Biochemist: Which surface does this antibody Fv cover? The target is 6705_t:CDS:1 from Diversispora, possibly just one domain of it.

Target: MNNLITNINRTSIFPPSLSIEEAINLLNSNRSLQNCHGQMLCKILVAKECRRLGENNKMKIASAASYLWKESTSQEKSDYIDLSIRSFYS

Starting heavy and light chains: VH: EVQLVQSGGGLVQPGRSLRLSCTASGFTSTLFLISWVRQAPGKGLEWVGFITSKFRGYTTEYAASVKGRFTISRDDSKSIAYLQMNSLKTEDTAVYYCTRNLGRFDYWGQGTLVTVSS VL: DVVMTQSPLSLPVTPGEPASISCRSSQSLENSDGISSLDWYLQKPGQSPQLLIYLTSKRHSGVPDRFSGSGSGTDFTLKISRVEAEDVGVYYCMQGRPFSPHTFGPGTKVDIK

Computed backbone of the complex, before any changes:
């Protein structure tokens, strides 16, 4: 856990480096019509980074994503929330 | 630069129809939503409805005040969105704006006056 | 529907002085992450509305930094640090929650004394 989080390149996660098309594809199916999915986008990007580092354990990936989201600033969260809203309204 | 240019307003009698047009330029993307917002004379702003992009299946949503009477459509080959207004009432008298919707209304057309009067 | 109110409804100003407009919503506009979906628009005389602020505090591209937004939940404020003559018009807040009917406040008319 700590080794995984320490190895994640934080600048790959905050801010999100996604086009609107990429975000739509990542959020496809099961999107809430009434809610922002900023955390879900973050989780997906953390999972991608974890797989790049060779980690495939779902529970470890989920824990890392939750930790990074919890520790992120309001500005960092708002970047994901804005992207998810723009992706929804695309 | 992004521009939304509107046409098609005018004076009509109650019960009649009008179609408004909104032509987009400054980008070629079919990925944007178009929303319609209206403003009755001397009043505030009221959201009317939207149409989604091709990616979202061109679905539409409407305010309760116009649902069943108004239809929003688009022709992406011409970069035009339309507001078809049927069974018009005097209460529909307003300036109608089209706007690009990305969860916020970031670009607005110039507005088109529709007057519904006997 | 979410009811939006604004205070004051009329705001005479002197150029160079600060101005502040309050907006309240009948329901919280916070999403699950604590970010409120509240926009501010300006309609200058004879013009279409224009976006100033979105997500409570984010300035739209090209908006001067003398405009700032703050607040959370149900209480929001737009501030202009130094009013200029070009800032006259009607300021609207709007709740921009996804899939809710968007509702605008009644507007605050800002005018030169």

Structural biologist: Mainly the target's last helix and tail, from S78 to S90, plus patches around I24 and Q34. Numbering is sequential along each chain. Nothing here is measured: every structure and effect comes from computational prediction.

Biochemist: What comes of S to I at heavy position 53, with Y to E at light position 54?

Structural biologist: That mutant is a poorer predicted binder, with no reliable placement. Heavy S53, in CDR-H2, hydrogen bonds to the target's S90 backbone, and light framework Y54 grazes D82. Isoleucine may crowd the tail, or glutamate may repel D82.

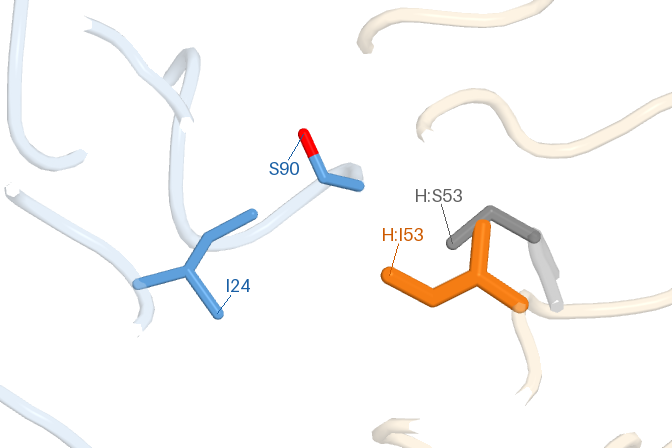
Heavy S to I at position 53 near target I24 and S90, with the old side chain gray, the new one orange and target residues blue. In every panel, a dashed line is a polar contact in that particular model; the text counts only contacts that most of the models share.

Biochemist: And heavy L to N at position 31, with R to T at position 56?

Structural biologist: Again a poorer predicted binder that cannot be placed confidently. In the template, our running best, heavy L31 of CDR-H1 brushes the target's tail, and heavy R56 of CDR-H2 bonds to the S87 backbone. Threonine may be too short to do that.

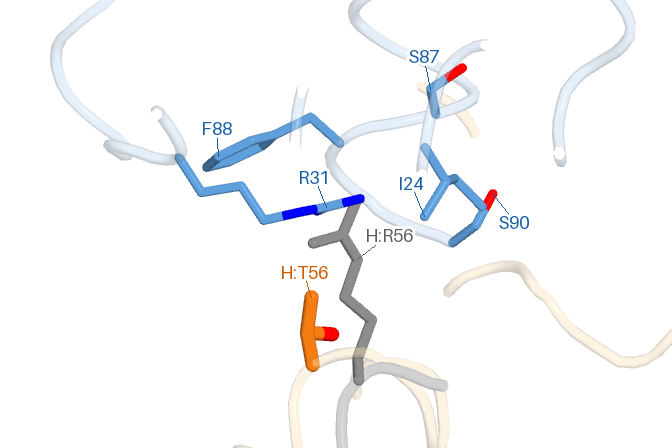
Heavy R to T at position 56, with target I24, R31, S87, F88 and S90.

Biochemist: What about heavy L to R at position 33 and F to W at position 55?

Structural biologist: Predicted binding is about the same, so the template stays. In CDR-H1, arginine keeps leucine's contact with target Y89 and bonds to its backbone, but leaves S90. In CDR-H2, tryptophan rests on target I24 as phenylalanine does.

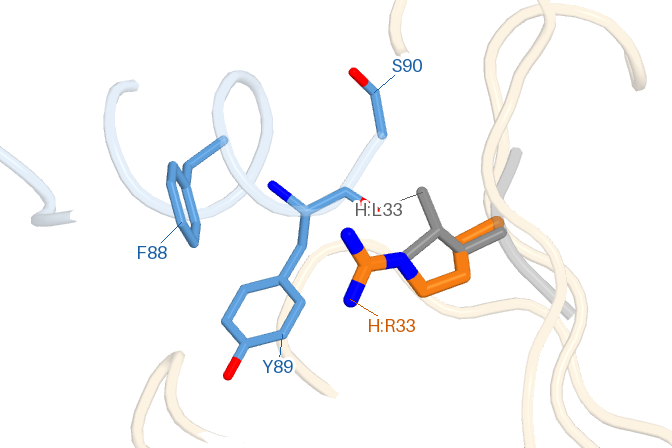
Heavy L to R at position 33, with target F88, Y89 and S90.

Biochemist: In CDR-L3, how do light R to K at position 97 and H to T at position 102 fare?

Structural biologist: They make a comparable predicted binder and are not kept. Both original residues only skim target Y89. Lysine still does and threonine has no lasting contact, so probably little is at stake.

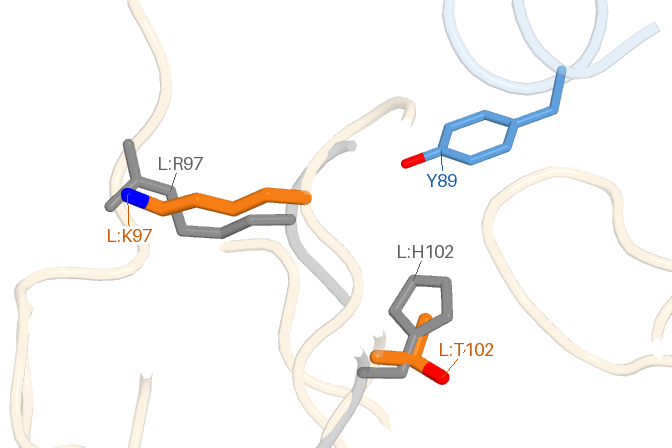
Light R to K at position 97 and H to T at position 102 near target Y89, with the old binder overlaid on the new pose.

Biochemist: Take N to D at heavy position 101, with F to W at light position 99.

Structural biologist: Neither a better nor a poorer predicted binder results. In CDR-H3, aspartate lies against target Y89 just as asparagine does. In CDR-L3, tryptophan keeps F88 and gains a backbone bond to Y89, but gives up target L33 and Q34, perhaps an even trade.

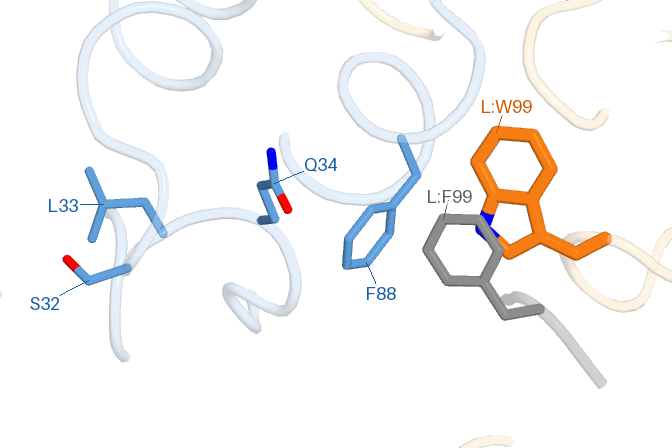
Light F to W at position 99, with target S32, L33, Q34 and F88.

Biochemist: Suppose heavy S to D at position 53 accompanies F to W at position 55?

Structural biologist: We get a poorer predicted binder with no dependable pose. The template touches target S90 and I24 here. Since this tryptophan is tolerated in another pairing, I suspect the aspartate; like isoleucine, it may fit badly beside S90.

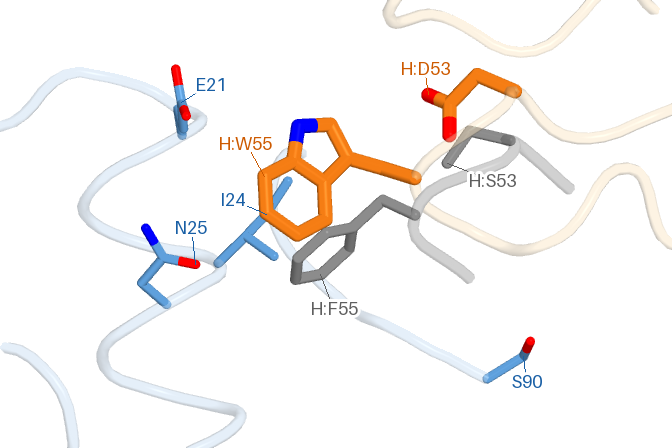
Heavy F to W at position 55 and S to D at position 53, with target E21, I24, N25 and S90.

Biochemist: How about T to R at heavy position 52, with D to E at light position 33?

Structural biologist: This is a better predicted binder and becomes the template. In CDR-H2, threonine makes no consistent contact, whereas arginine reaches the target's F88 backbone. In CDR-L1, glutamate keeps I81, leaves W69 and bonds to the Q39 backbone. Extra reach may help at either site.

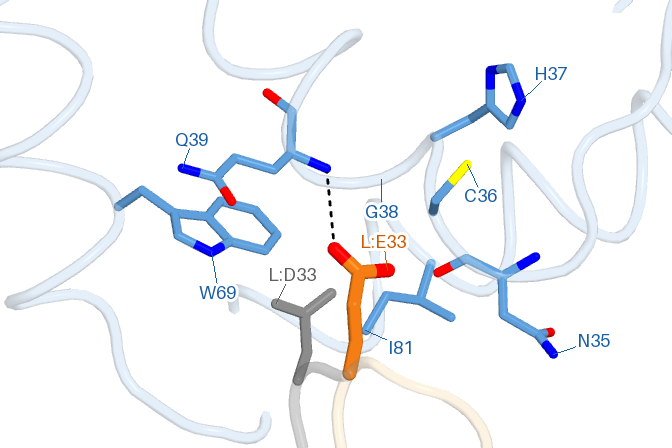
Light D to E at position 33, with target N35 through Q39, W69 and I81.

Biochemist: Then heavy L to R at position 31, with light E to K at position 33?

Structural biologist: A far poorer predicted binder, and its pose is uncertain. Lysine cannot accept a hydrogen bond from the target's Q39 backbone as glutamate can. Arginine also puts a long, charged group where leucine grazes E21 and S90, so blame is unclear.

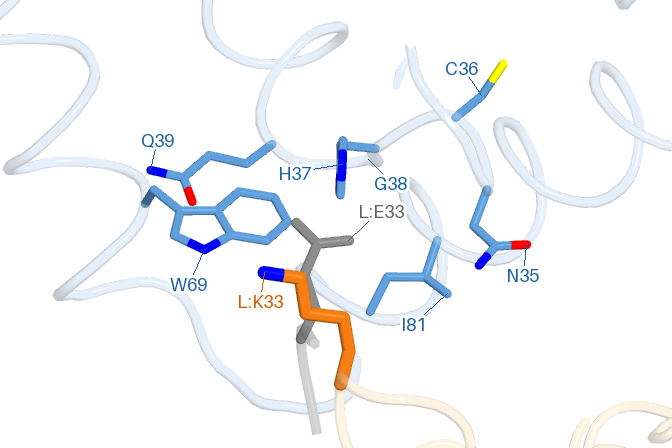
Light E to K at position 33, with target N35 through Q39, W69 and I81.

Biochemist: What happens with R to P at heavy position 104 and K to R at light position 58?

Structural biologist: The mutant is a better predicted binder, and both mutations carry forward. Heavy R104, in CDR-H3, pairs with target D82 but sits near the similarly charged R86; proline makes no stable contact. In CDR-L2, arginine keeps lysine's links to S78 and D79 and adds a salt bridge to D82. Possibly D82 keeps a partner while repulsion eases. The pose also shifts, bringing heavy T28 and L31 onto target E21.

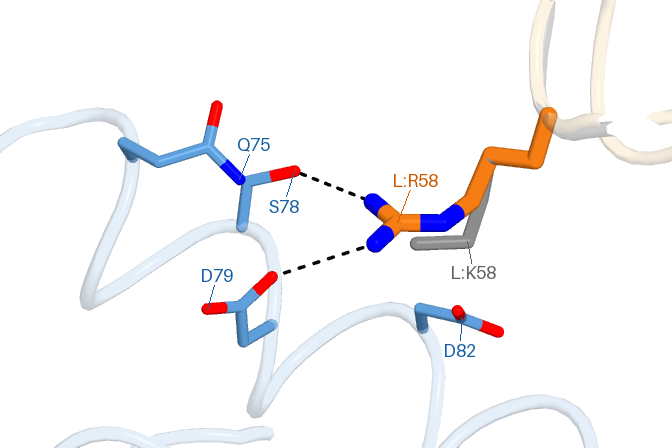
Light K to R at position 58 near target Q75, S78, D79 and D82, with the old binder overlaid on the new pose.

Biochemist: And heavy L to W at position 31, with L to V at position 102?

Structural biologist: That pair gives a much poorer predicted binder. Tryptophan covers target E21, I24 and N25 like leucine, but heavy T28 loses a bond to E21. Valine, in CDR-H3, keeps R86 and drops I20. These modest changes don't fully explain so large a fall.

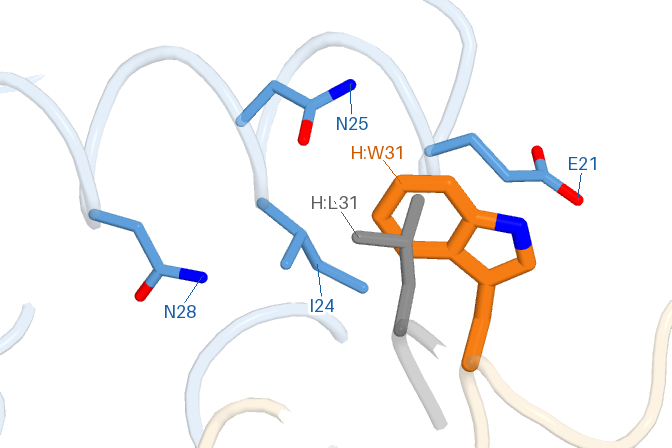
Heavy L to W at position 31, with target E21, I24, N25 and N28.

Biochemist: What of heavy L to P at position 31 and F to L at position 55?

Structural biologist: It is a poorer predicted binder. The pose moves, and proline touches target S90 instead of E21, I24 and N25, while the new leucine sits on I24 rather than N28. Heavy T28 no longer bonds to E21, suggesting a looser hold on that helix.

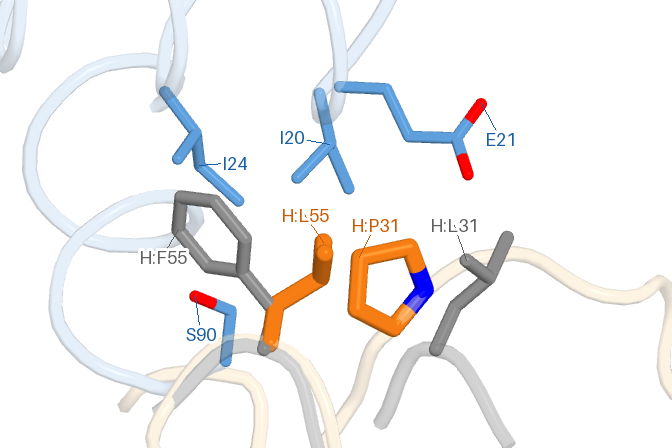
Heavy L to P at position 31 and F to L at position 55 near target I20, E21, I24 and S90, with the old binder overlaid on the new pose.

Biochemist: Consider L to G at heavy position 31, with F to M at light position 99.

Structural biologist: Here too the predicted binder is poorer. Glycine has no side chain to replace leucine's packing and only skims target I24 and S90; heavy T28 again lets go of E21. Methionine keeps Y89 and adds F88, apparently without compensating.

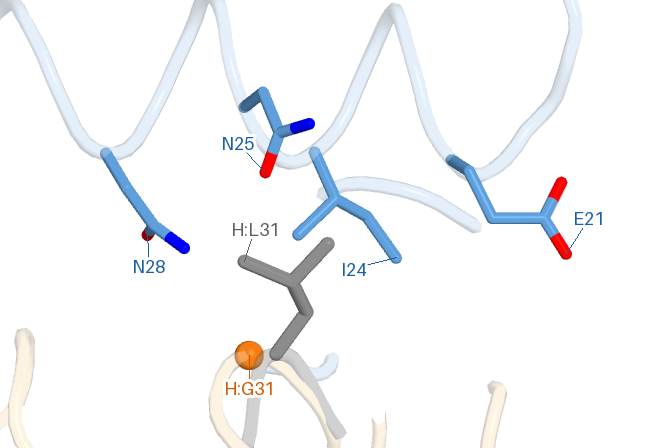
Heavy L to G at position 31, with target E21, I24, N25 and N28.

Biochemist: How do heavy F to G at position 55 and R to L at position 56 turn out?

Structural biologist: They yield a far poorer predicted binder. Glycine abandons target N28. Leucine leans on S90 but cannot make arginine's hydrogen bonds to Q34 and the F88 backbone. Light Y54 and L55 also lose D82 and I85, so the damage seems to spread.

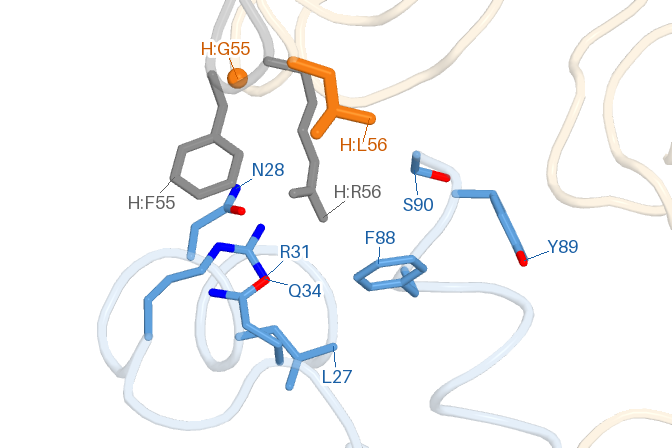
Heavy R to L at position 56 and F to G at position 55, with target L27, N28, R31, Q34, F88, Y89 and S90.

Biochemist: What about F to R at heavy position 32, with R to T at light position 58?

Structural biologist: The result is a much poorer predicted binder that finds no convincing pose. Heavy F32, in CDR-H1, packs against target I20, E21 and I24, a partly greasy patch that may suit arginine badly. Threonine cannot form light R58's salt bridges with D79 and D82. Either could be responsible.

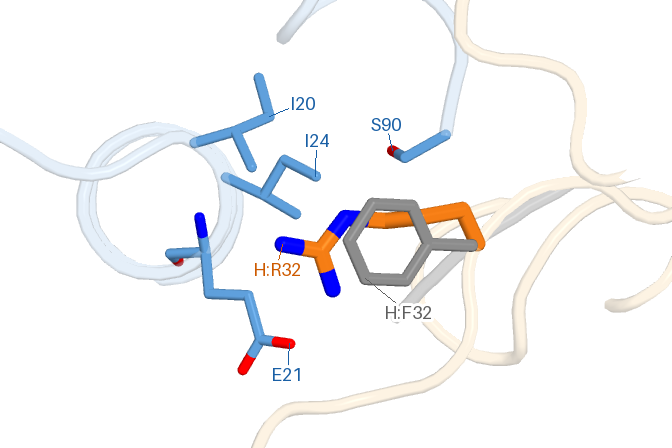
Heavy F to R at position 32 near target I20, E21, I24 and S90, with the mutant overlaid on the template's pose.

Biochemist: And F to Y at heavy position 32, with N to H at light position 31?

Structural biologist: A better predicted binder, which takes over as template. Tyrosine keeps a ring against target E21 and I24 and hydrogen bonds to E21, though it leaves I20. In CDR-L1, histidine settles against I85, which asparagine hardly reaches. Both plausibly contribute.

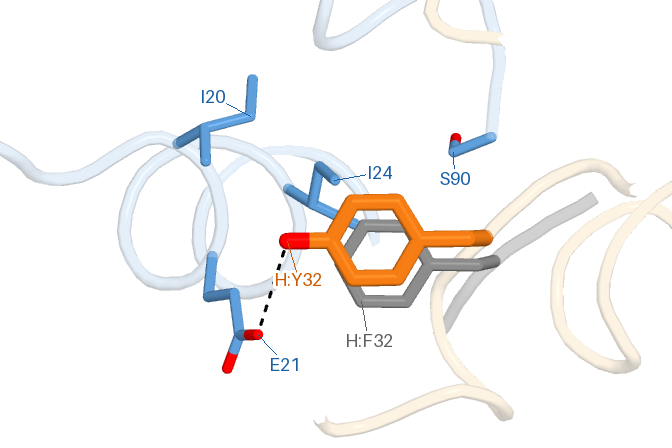
Heavy F to Y at position 32, with target I20, E21, I24 and S90.

Biochemist: What follows from light E to Q at position 33 and S to L at position 37?

Structural biologist: This mutant is a better predicted binder, and both mutations stay. Glutamine retains packing with target H37 and I81 and the G38 backbone bond, trading bonds to H37 and Q39 for one to S84. So a negative charge seems unnecessary. Also in CDR-L1, leucine adds hydrophobic contact with I85, where serine has no regular partner.

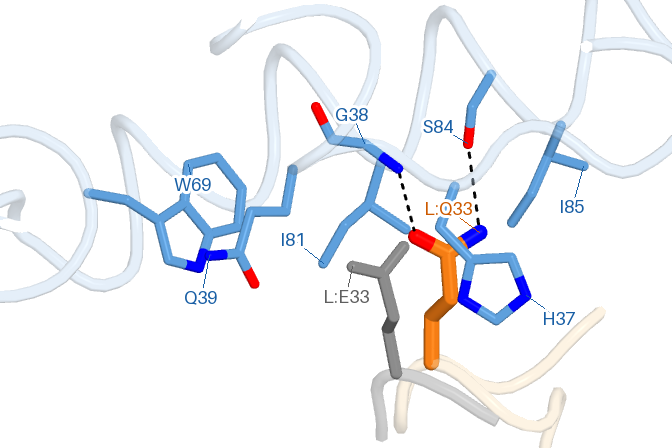
Light E to Q at position 33, with target H37, G38, Q39, W69, I81, S84 and I85.

Biochemist: Which design is best overall?

Structural biologist: That one, with heavy Y32, R52 and P104 and light H31, Q33, L37 and R58. It is a far better predicted binder than the start, though its modelled interface is only moderately confident.

Final sequences: VH: EVQLVQSGGGLVQPGRSLRLSCTASGFTSTLYLISWVRQAPGKGLEWVGFIRSKFRGYTTEYAASVKGRFTISRDDSKSIAYLQMNSLKTEDTAVYYCTRNLGPFDYWGQGTLVTVSS VL: DVVMTQSPLSLPVTPGEPASISCRSSQSLEHSQGISLLDWYLQKPGQSPQLLIYLTSRRHSGVPDRFSGSGSGTDFTLKISRVEAEDVGVYYCMQGRPFSPHTFGPGTKVDIK

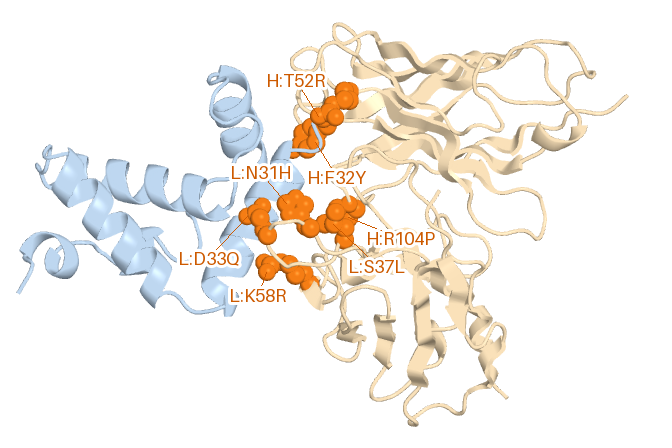
The final complex, with the target pale blue, the binder pale orange and side chains that differ from the start as orange spheres.

Biochemist: So what does this target want?

Structural biologist: Mutations come in pairs, so individual preferences are inferences. Against the target's I20 to N28 helix, the predictions favor heavy T28 and Y32 bonding to E21, with leucines at heavy 31 and 102 and an aromatic ring at 55. For the F88 to S90 tail, they favor arginines at heavy 52 and 56 flanking a small serine at 53.

Along the last helix, they favor light R58 facing D79 and D82, light H31, I35, L37 and L55 covering I81 and I85, and a hydrogen bond acceptor such as glutamine at light 33. They disfavor replacing heavy L31 or S53, shortening heavy R56 or light R58, and placing positive charge at heavy 32, at light 33 or beside the target's R86.